The starting design is a nanobody that lies across the β-strands of its target, a bacterial DUF5666 domain-containing protein.

Target sequence: MNVEISGMFLNGFGKEFKDKTSGESVQGDYVVQIQQKKILPNGAVQMEYYDIPVDRSLEKQYADKKVGDTVKVLCNVYGENFAQIKIGKAK

Starting nanobody sequence: EVQLVESGGGVVQPGGSLRLSCAASGFTFTDYIMYWYRQAAGIERELIASIKSDGYASYVDSVKGRFTISRDNSENTMYLQMNSLRAEDTGLYYCTALLVRSDVGYISRLYAYWGQGTLVTVSS

Predicted complex (target, then binder):
């Protein structure tokens, strides 16, 4: 099941790994860091921060984002029971 | 123990300048992206600028062209040069640190480090 997560853009970065055999850089996922504002029942505002991994091919979609932009990230919800739900990158 | 200590706030006239500092300790400074937030009275905190460990800076529109964020990784210190100050820039200015690295392939929650803030007052 796909869901869309929105928040305020804070940062984007690609993960890099070095292949120990060849010495070549190997690209990992791209990570979008967001801030979400949560308004508590008493009216107080709580800031929440999340790392959202996305497929590296999507890096270009976030490359021109600036801090403060609203972003929407398509994610996949998966799990076998309702008590242990995981949210990951879209397939 | 992690500490972020802001300094350099004060009272200035409109059109004036201030330079804020944020001294960091208790973590590997270059593993963190750094931010400035500000909070005016009666308003929620707002993000104004960010700077990556390589010096890449980003700004919200309201401060772009007037404020310059920088960092000195050898001194574990971040700066905010504020020029052409306006009354609406008055507020408590916070520095914030957020980890760049994530080890998991799914969404994970982060916790930011915060300073105590330094007060900037722009008044005629």
């Amino acid at each position: 099941m796909n869901v869309e997560i929105s928040g305020m853009f804070l940062n984007g970065f690609g993960k890099e790994f070095k292949d120990k055999t060849s010495g070549e850089s190997v690209q990992g996922d791209y990570v979008v860091q967001i801030q979400q504002k949560k308004i508590l029942p008493n009216g107080a505002v709580q800031m929440e921060y999340y790392d959202i991994p996305v497929d590296r091919s999507l890096e270009k979609q976030y490359a021109d984002k600036k801090v403060g932009d609203t972003v929407k990230v398509l994610c996949n919800v998966y799990g076998e029971n309702f008590a242990q739900i995981k949210i990951g990158k879209a397939k | 123990e992690v500490q972020l200590v802001e300094s350099g706030g004060g009272v200035v006239q409109p059109g004036g300048s201030l330079r804020l500092s944020c001294a960091a300790s208790g973590f590997t400074f270059t593993d963190y992206i750094m931010y400035w937030y500000r909070q005016a009275a009666g308003i929620e905190r707002e993000l104004i600028a960010s700077i990556k460990s390589d010096g890449y800076a980003s700004y919200v529109d309201s401060v772009k062209g007037r404020f310059t964020i920088s960092r000195d990784n050898s001194e574990n210190t971040m700066y905010l040069q504020m020029n052409s100050l306006r009354a609406e820039d008055t507020g408590l200015y916070y520095c914030t640190a957020l980890l760049v690295r994530s080890d998991v392939g799914y969404i994970s929650r982060l916790y930011a480090y915060w300073g105590q803030g330094t007060l900037v007052t722009v008044s005629s």

All structures and effects on binding described here are computed, and none has been tested experimentally. Residues are numbered sequentially along each chain, without an antibody numbering scheme.

The nanobody's long CDR3 loop runs alongside a target strand, where its S108 and L110 form backbone hydrogen bonds with the target's D51 and Y49. CDR1 rests against target L10 and N11, while CDR2 reaches N11, G12 and the loop residue V67. The framework takes part too: its Y37 hydrogen-bonds to target Q35 and Y49, and its E44 and D61 form salt bridges with target K37 and K66. Each variant below is compared with the parent sequence, meaning the best design up to that point.

The CDR3 mutation I107Y is predicted to destabilize the complex. The original isoleucine nestles against target Y50, I52 and I87, and its backbone hydrogen-bonds to that of I87. With tyrosine, the nanobody cannot be placed reliably on the target, so its new contacts are unknown. A large ring with a polar tip may fit poorly in this hydrophobic spot. The isoleucine stays.

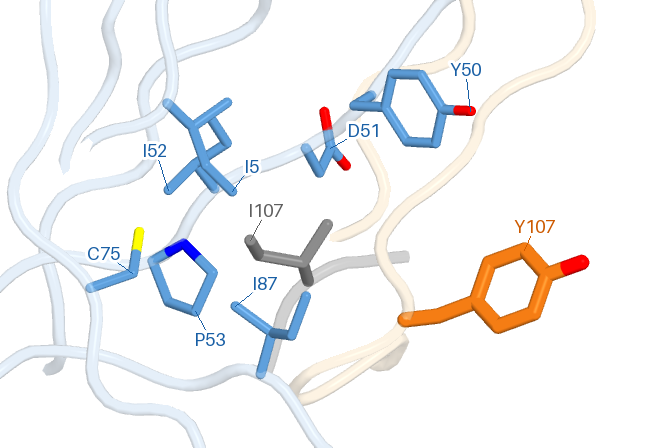
I107Y is laid onto the starting pose near target Y50, I52 and I87, with the old side chain in gray, the new one in orange and target residues in blue. Each close-up shows one of several predicted models, with close polar atoms joined by dashes; only those that persist from model to model count as bonds in the text.

G105D, also in CDR3, is predicted to be beneficial. Glycine only grazes target P53, G88 and K89, whereas aspartate forms a salt bridge with target K15. The surrounding loop adjusts: nanobody V104 takes over from S102 in hydrogen-bonding through its backbone to K15 and in touching target D51, and it also meets target V31. Nanobody I107 loses contact with target Y50. The charge pair and the reseated loop plausibly share in the gain, and G105D becomes part of the parent sequence.

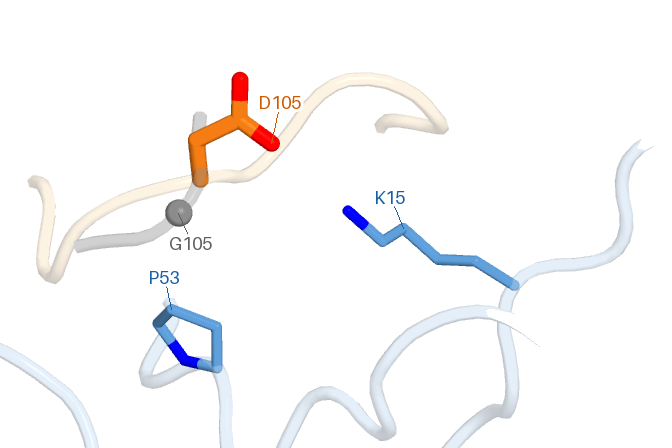
G105D is shown with target K15 and P53.

Exchanging one positive CDR3 residue for another, R101K, is predicted to be deleterious. Arginine forms a salt bridge with target D51, while lysine makes only glancing contact with D51 and F13. Nanobody V104 also comes away from target V31, D51 and P53, and like charges draw close, with nanobody K64 near target K66 and nanobody D105 near target D29. Charge alone seems insufficient here, perhaps because pairing with D51 takes arginine's longer reach and broad guanidinium group.

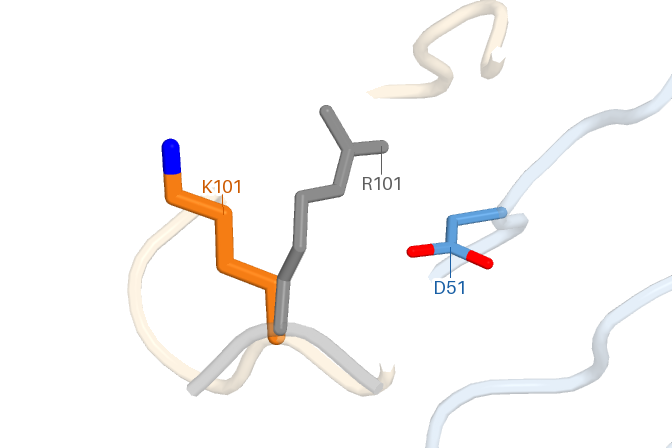
R101K is shown beside target D51.

In CDR2, Y59H is predicted to be damaging. Tyrosine just brushes target K66 and V67, and histidine brushes only V67. Nanobody K64 ends up near target K66, which could add some repulsion, but such faint direct contacts do not really explain the result. The parent sequence keeps its tyrosine.

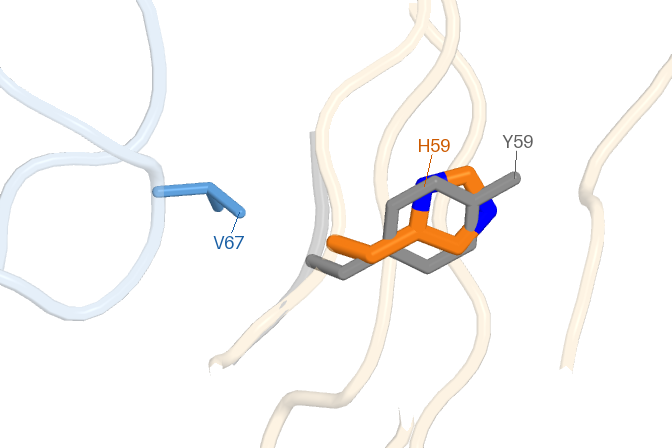
Y59H appears next to target V67.

The V100Y variant is predicted to destabilize the complex severely. Both valine and tyrosine lie against target F13 from this CDR3 position, so the differences arise elsewhere. Nanobody Y37, S50 and V104 lose their packing against target Q35, V67 and V31, respectively, and nanobody D105 approaches the similarly charged target D29. New contacts from nanobody I107 and W114 to target Y50 and M47 apparently do not compensate. One reading is that making room for the ring shifts the nanobody across much of the site.

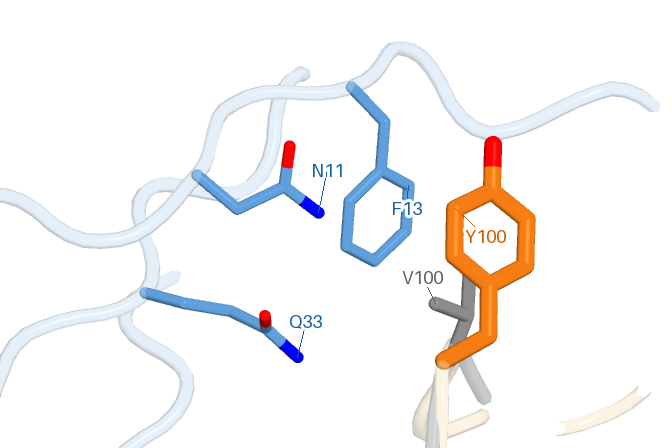
V100Y is shown with target N11, F13 and Q33.

Placing a proline in CDR3 with R109P is predicted to be deleterious. Arginine lies along target E48 and Y50 and forms a salt bridge with E48, while proline retains only the Y50 contact. Nanobody I107 also picks up Y50, but V104 leaves target V31 and nanobody K64 moves near target K66. In this parent sequence, the cost may come from these surrounding shifts as much as from the missing salt bridge.

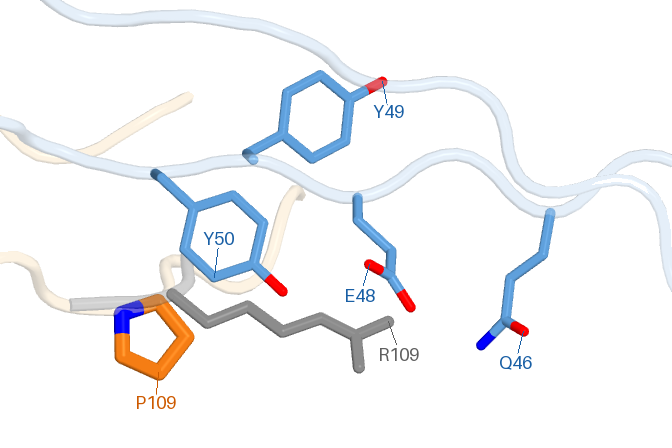
R109P is drawn alongside target E48, Y49 and Y50.

The CDR1 mutation I33T is predicted to stabilize the complex. Isoleucine rests on target N11 but has no way to hydrogen-bond with its amide. Threonine keeps both the β-branched shape and the contact, and it adds a hydrogen bond to N11, which probably makes it a better match for this polar neighbor. Elsewhere, nanobody L110 gains contact with target Y50, and nanobody Y37 loses its packing against target Q35. I33T joins G105D in the parent sequence.

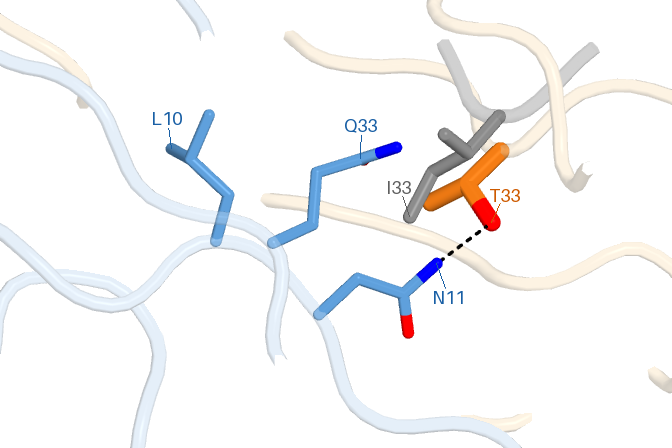
I33T is shown among target L10, N11 and Q33.

At the same position, T33H is predicted to be strongly damaging. Histidine still touches and hydrogen-bonds to target N11, and it even reaches F13. However, nanobody Y35 loses its hydrogen bond to the target L10 backbone and its contact with V67, while the backbone of nanobody L99 loses its bond to target Q33. Taken together, isoleucine, threonine and histidine suggest that this position suits a side chain that is both polar and small, since the ring may displace its neighbors. Threonine is retained.

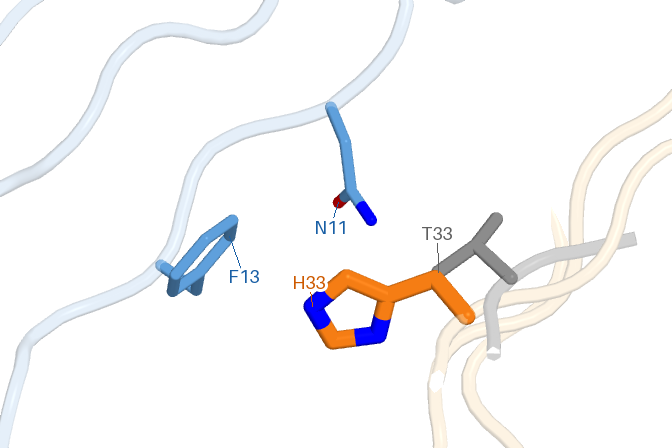
T33H appears with target N11 and F13.

T30R, also in CDR1, is predicted to be highly deleterious. Neither threonine nor arginine makes a lasting contact with the target. Even so, nanobody Y35 loses its hold on the target's L10 backbone and V67, and nanobody L99 no longer hydrogen-bonds to target Q33. An indirect effect on the shape of CDR1 is possible, although the contacts do not reveal the cause.

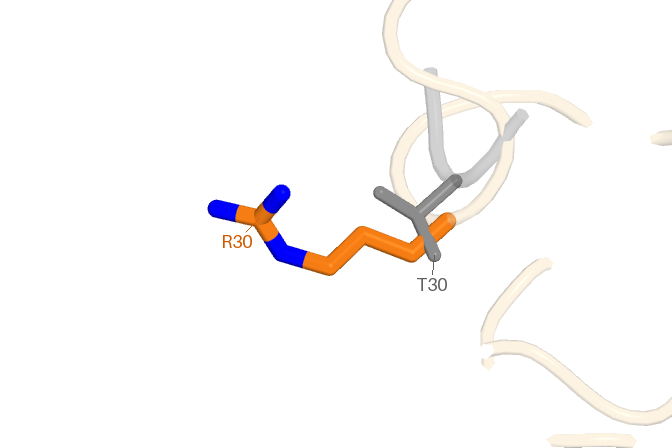
T30R is shown with no target residue close enough to be drawn.

The CDR3 mutation L110T is predicted to be neutral. Leucine touches target Y49, Y50 and D51. Threonine gives up Y50 but keeps the others, along with the backbone hydrogen bond to Y49. Farther away, nanobody E44 moves from target V45 to K37, and nanobody I107 loses target C75. Backbone pairing may matter more here than the choice between these side chains. With no predicted gain, leucine remains in the parent sequence.

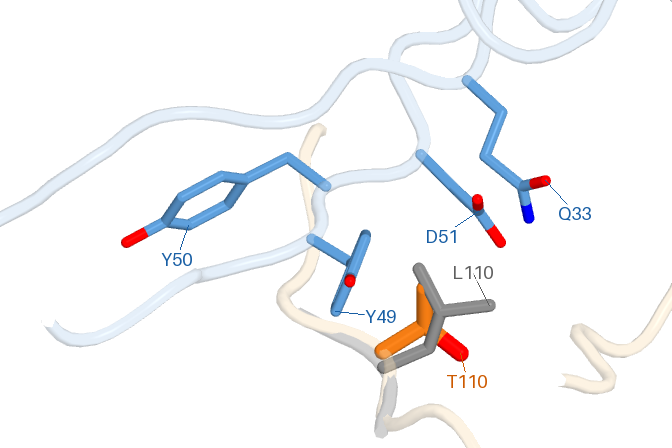
L110T is drawn with target Q33, Y49, Y50 and D51.

Removing a small CDR2 side chain with S50G is predicted to be tolerated, with no clear change either way. Serine sits against target V67, which glycine hardly reaches. Nanobody Y35 also loses its contact with V67 and its hydrogen bond to target Q33. These interactions appear dispensable, perhaps because nanobody L47 and S58 still cover V67. The mutation is not carried forward.

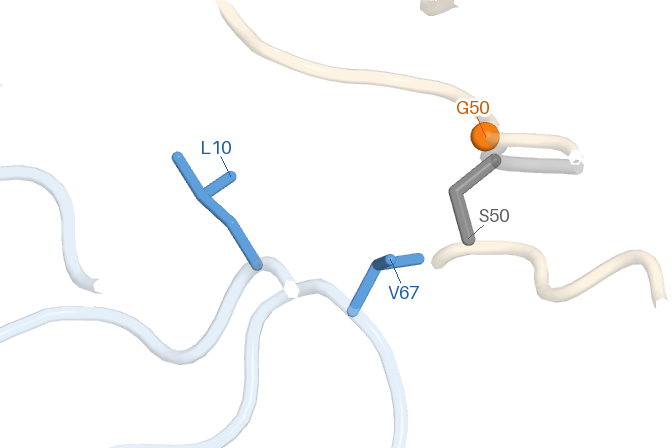
S50G is shown near target L10 and V67.

L98W, in CDR3, is predicted to destabilize the complex greatly. Leucine fits against target Q33 and Y49, both of which also contact other nanobody residues. The tryptophan variant yields no dependable binding arrangement, so there are no new contacts to compare. A reasonable inference is that the bulky indole has too little room in this closely packed part of the interface.

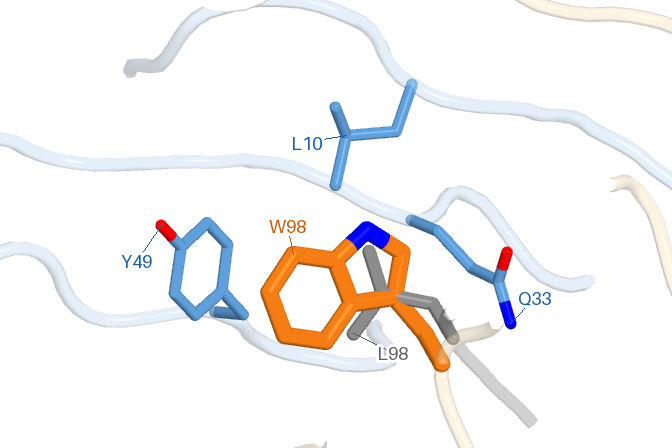
L98W appears with target L10, Q33 and Y49.

Lengthening a CDR3 side chain by one carbon, V104I, is predicted to be neutral. Valine contacts target V31, D51 and P53. Isoleucine keeps D51 and P53, drops V31 and makes a backbone hydrogen bond to target K15. Nanobody E44 trades target V45 for K37, and nanobody I107 loses target C75. The gains and losses seem to balance, so the parent sequence keeps valine.

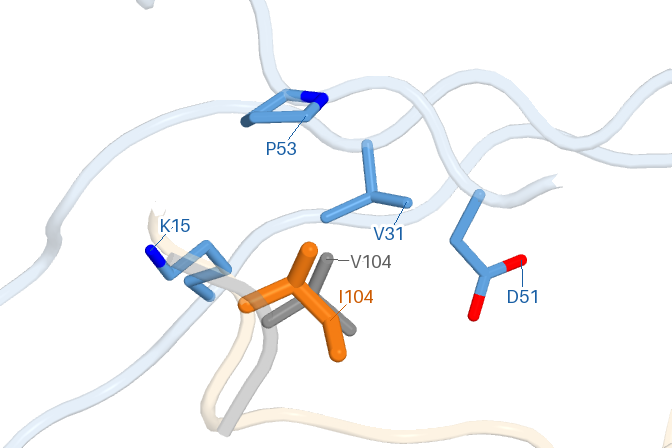
V104I is shown with target K15, V31, D51 and P53.

R109P, now made in the parent sequence that carries I33T, is predicted to leave stability about unchanged. As before, proline keeps the contact with target Y50 and gives up the salt bridge and packing with E48. This time nanobody V104 holds on to target V31 and no new like-charge pair appears, while nanobody E44 switches from target V45 to K37. The contrast suggests that the salt bridge is not essential and that proline's cost depends on how the rest of the interface settles. Arginine stays.

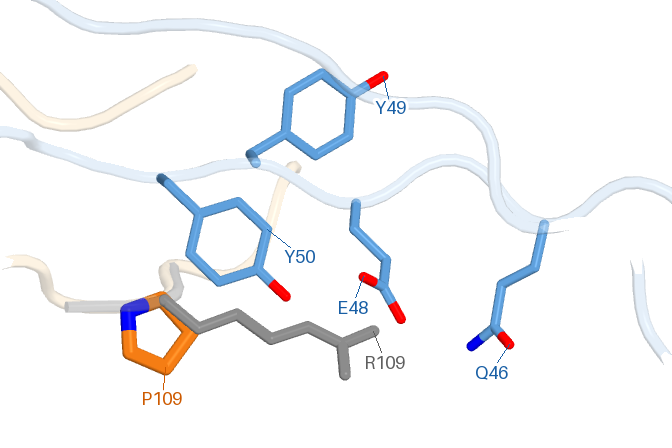
R109P is shown in the I33T background beside target E48, Y49 and Y50.

In CDR1, Y35M is predicted to be damaging. Tyrosine leans on target L10 and V67 and hydrogen-bonds to both Q33 and the L10 backbone. Methionine only skims L10. Nanobody T33 and S50 also lose their packing against target N11 and V67, although Y37 and E44 gain some against target Q35 and K37. A flexible, nonpolar chain probably cannot replace a rigid ring that both fills space and positions a hydroxyl group.

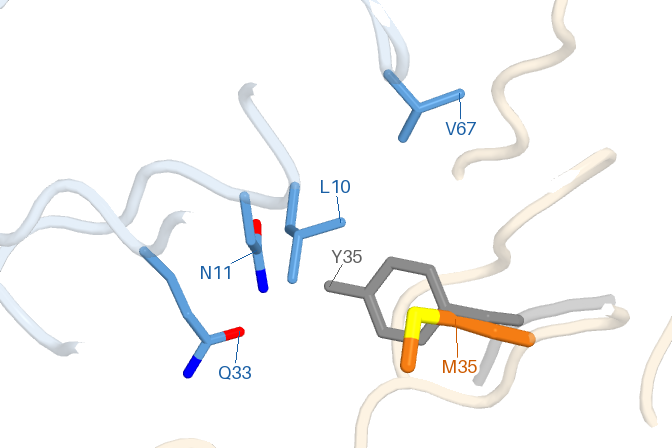
Y35M is drawn among target L10, N11, Q33 and V67.

Removing a hydroxyl group in CDR3 with Y106F is predicted to be neutral. Tyrosine rests against target K86, and phenylalanine keeps that contact while adding target Y78. The ring seems to do the work here, since the hydroxyl has no hydrogen bond with the target to lose. The parent sequence is unchanged.

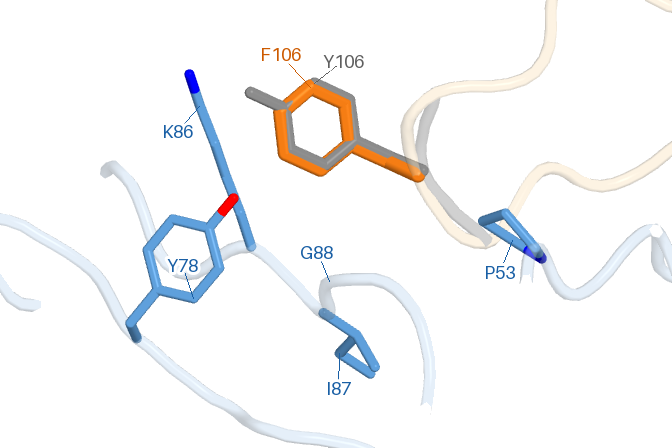
Y106F is shown with target residues including Y78 and K86.

The best design overall carries I33T and G105D. It is predicted to form a far more stable complex than the starting design, with moderate confidence in the modeled interface.

Final nanobody sequence: EVQLVESGGGVVQPGGSLRLSCAASGFTFTDYTMYWYRQAAGIERELIASIKSDGYASYVDSVKGRFTISRDNSENTMYLQMNSLRAEDTGLYYCTALLVRSDVDYISRLYAYWGQGTLVTVSS

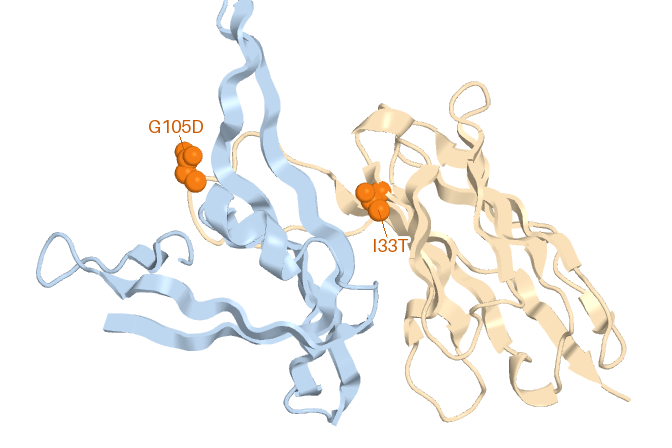
The whole final complex is shown with the target in pale blue, the nanobody in pale orange and the side chains from I33T and G105D as orange spheres.

For this target, the predictions favor a binder whose CDR3 backbone, at positions 108 and 110, pairs with the target strand carrying Y49 and D51. Around that pairing they favor compact aliphatic side chains: L98 against target Q33 and Y49, V100 against target F13, and I107 among target I5, I52, C75 and I87. The preferred charges are an aspartate at 105 for target K15 and an arginine at 101 for target D51. In CDR1, a small hydrogen-bonding residue at 33 suits target N11, and a tyrosine at 35 links target L10, Q33 and V67.

Binder positions 50, 104, 106 and 110 accept the modest substitutions tried, while proline at 109 depends on the background. The predictions argue against large rings at 33, 98, 100 and 107, and against lysine at 101 or methionine at 35. They also favor keeping the binder's T30 and Y59, which appear to matter despite having little or no direct contact with the target.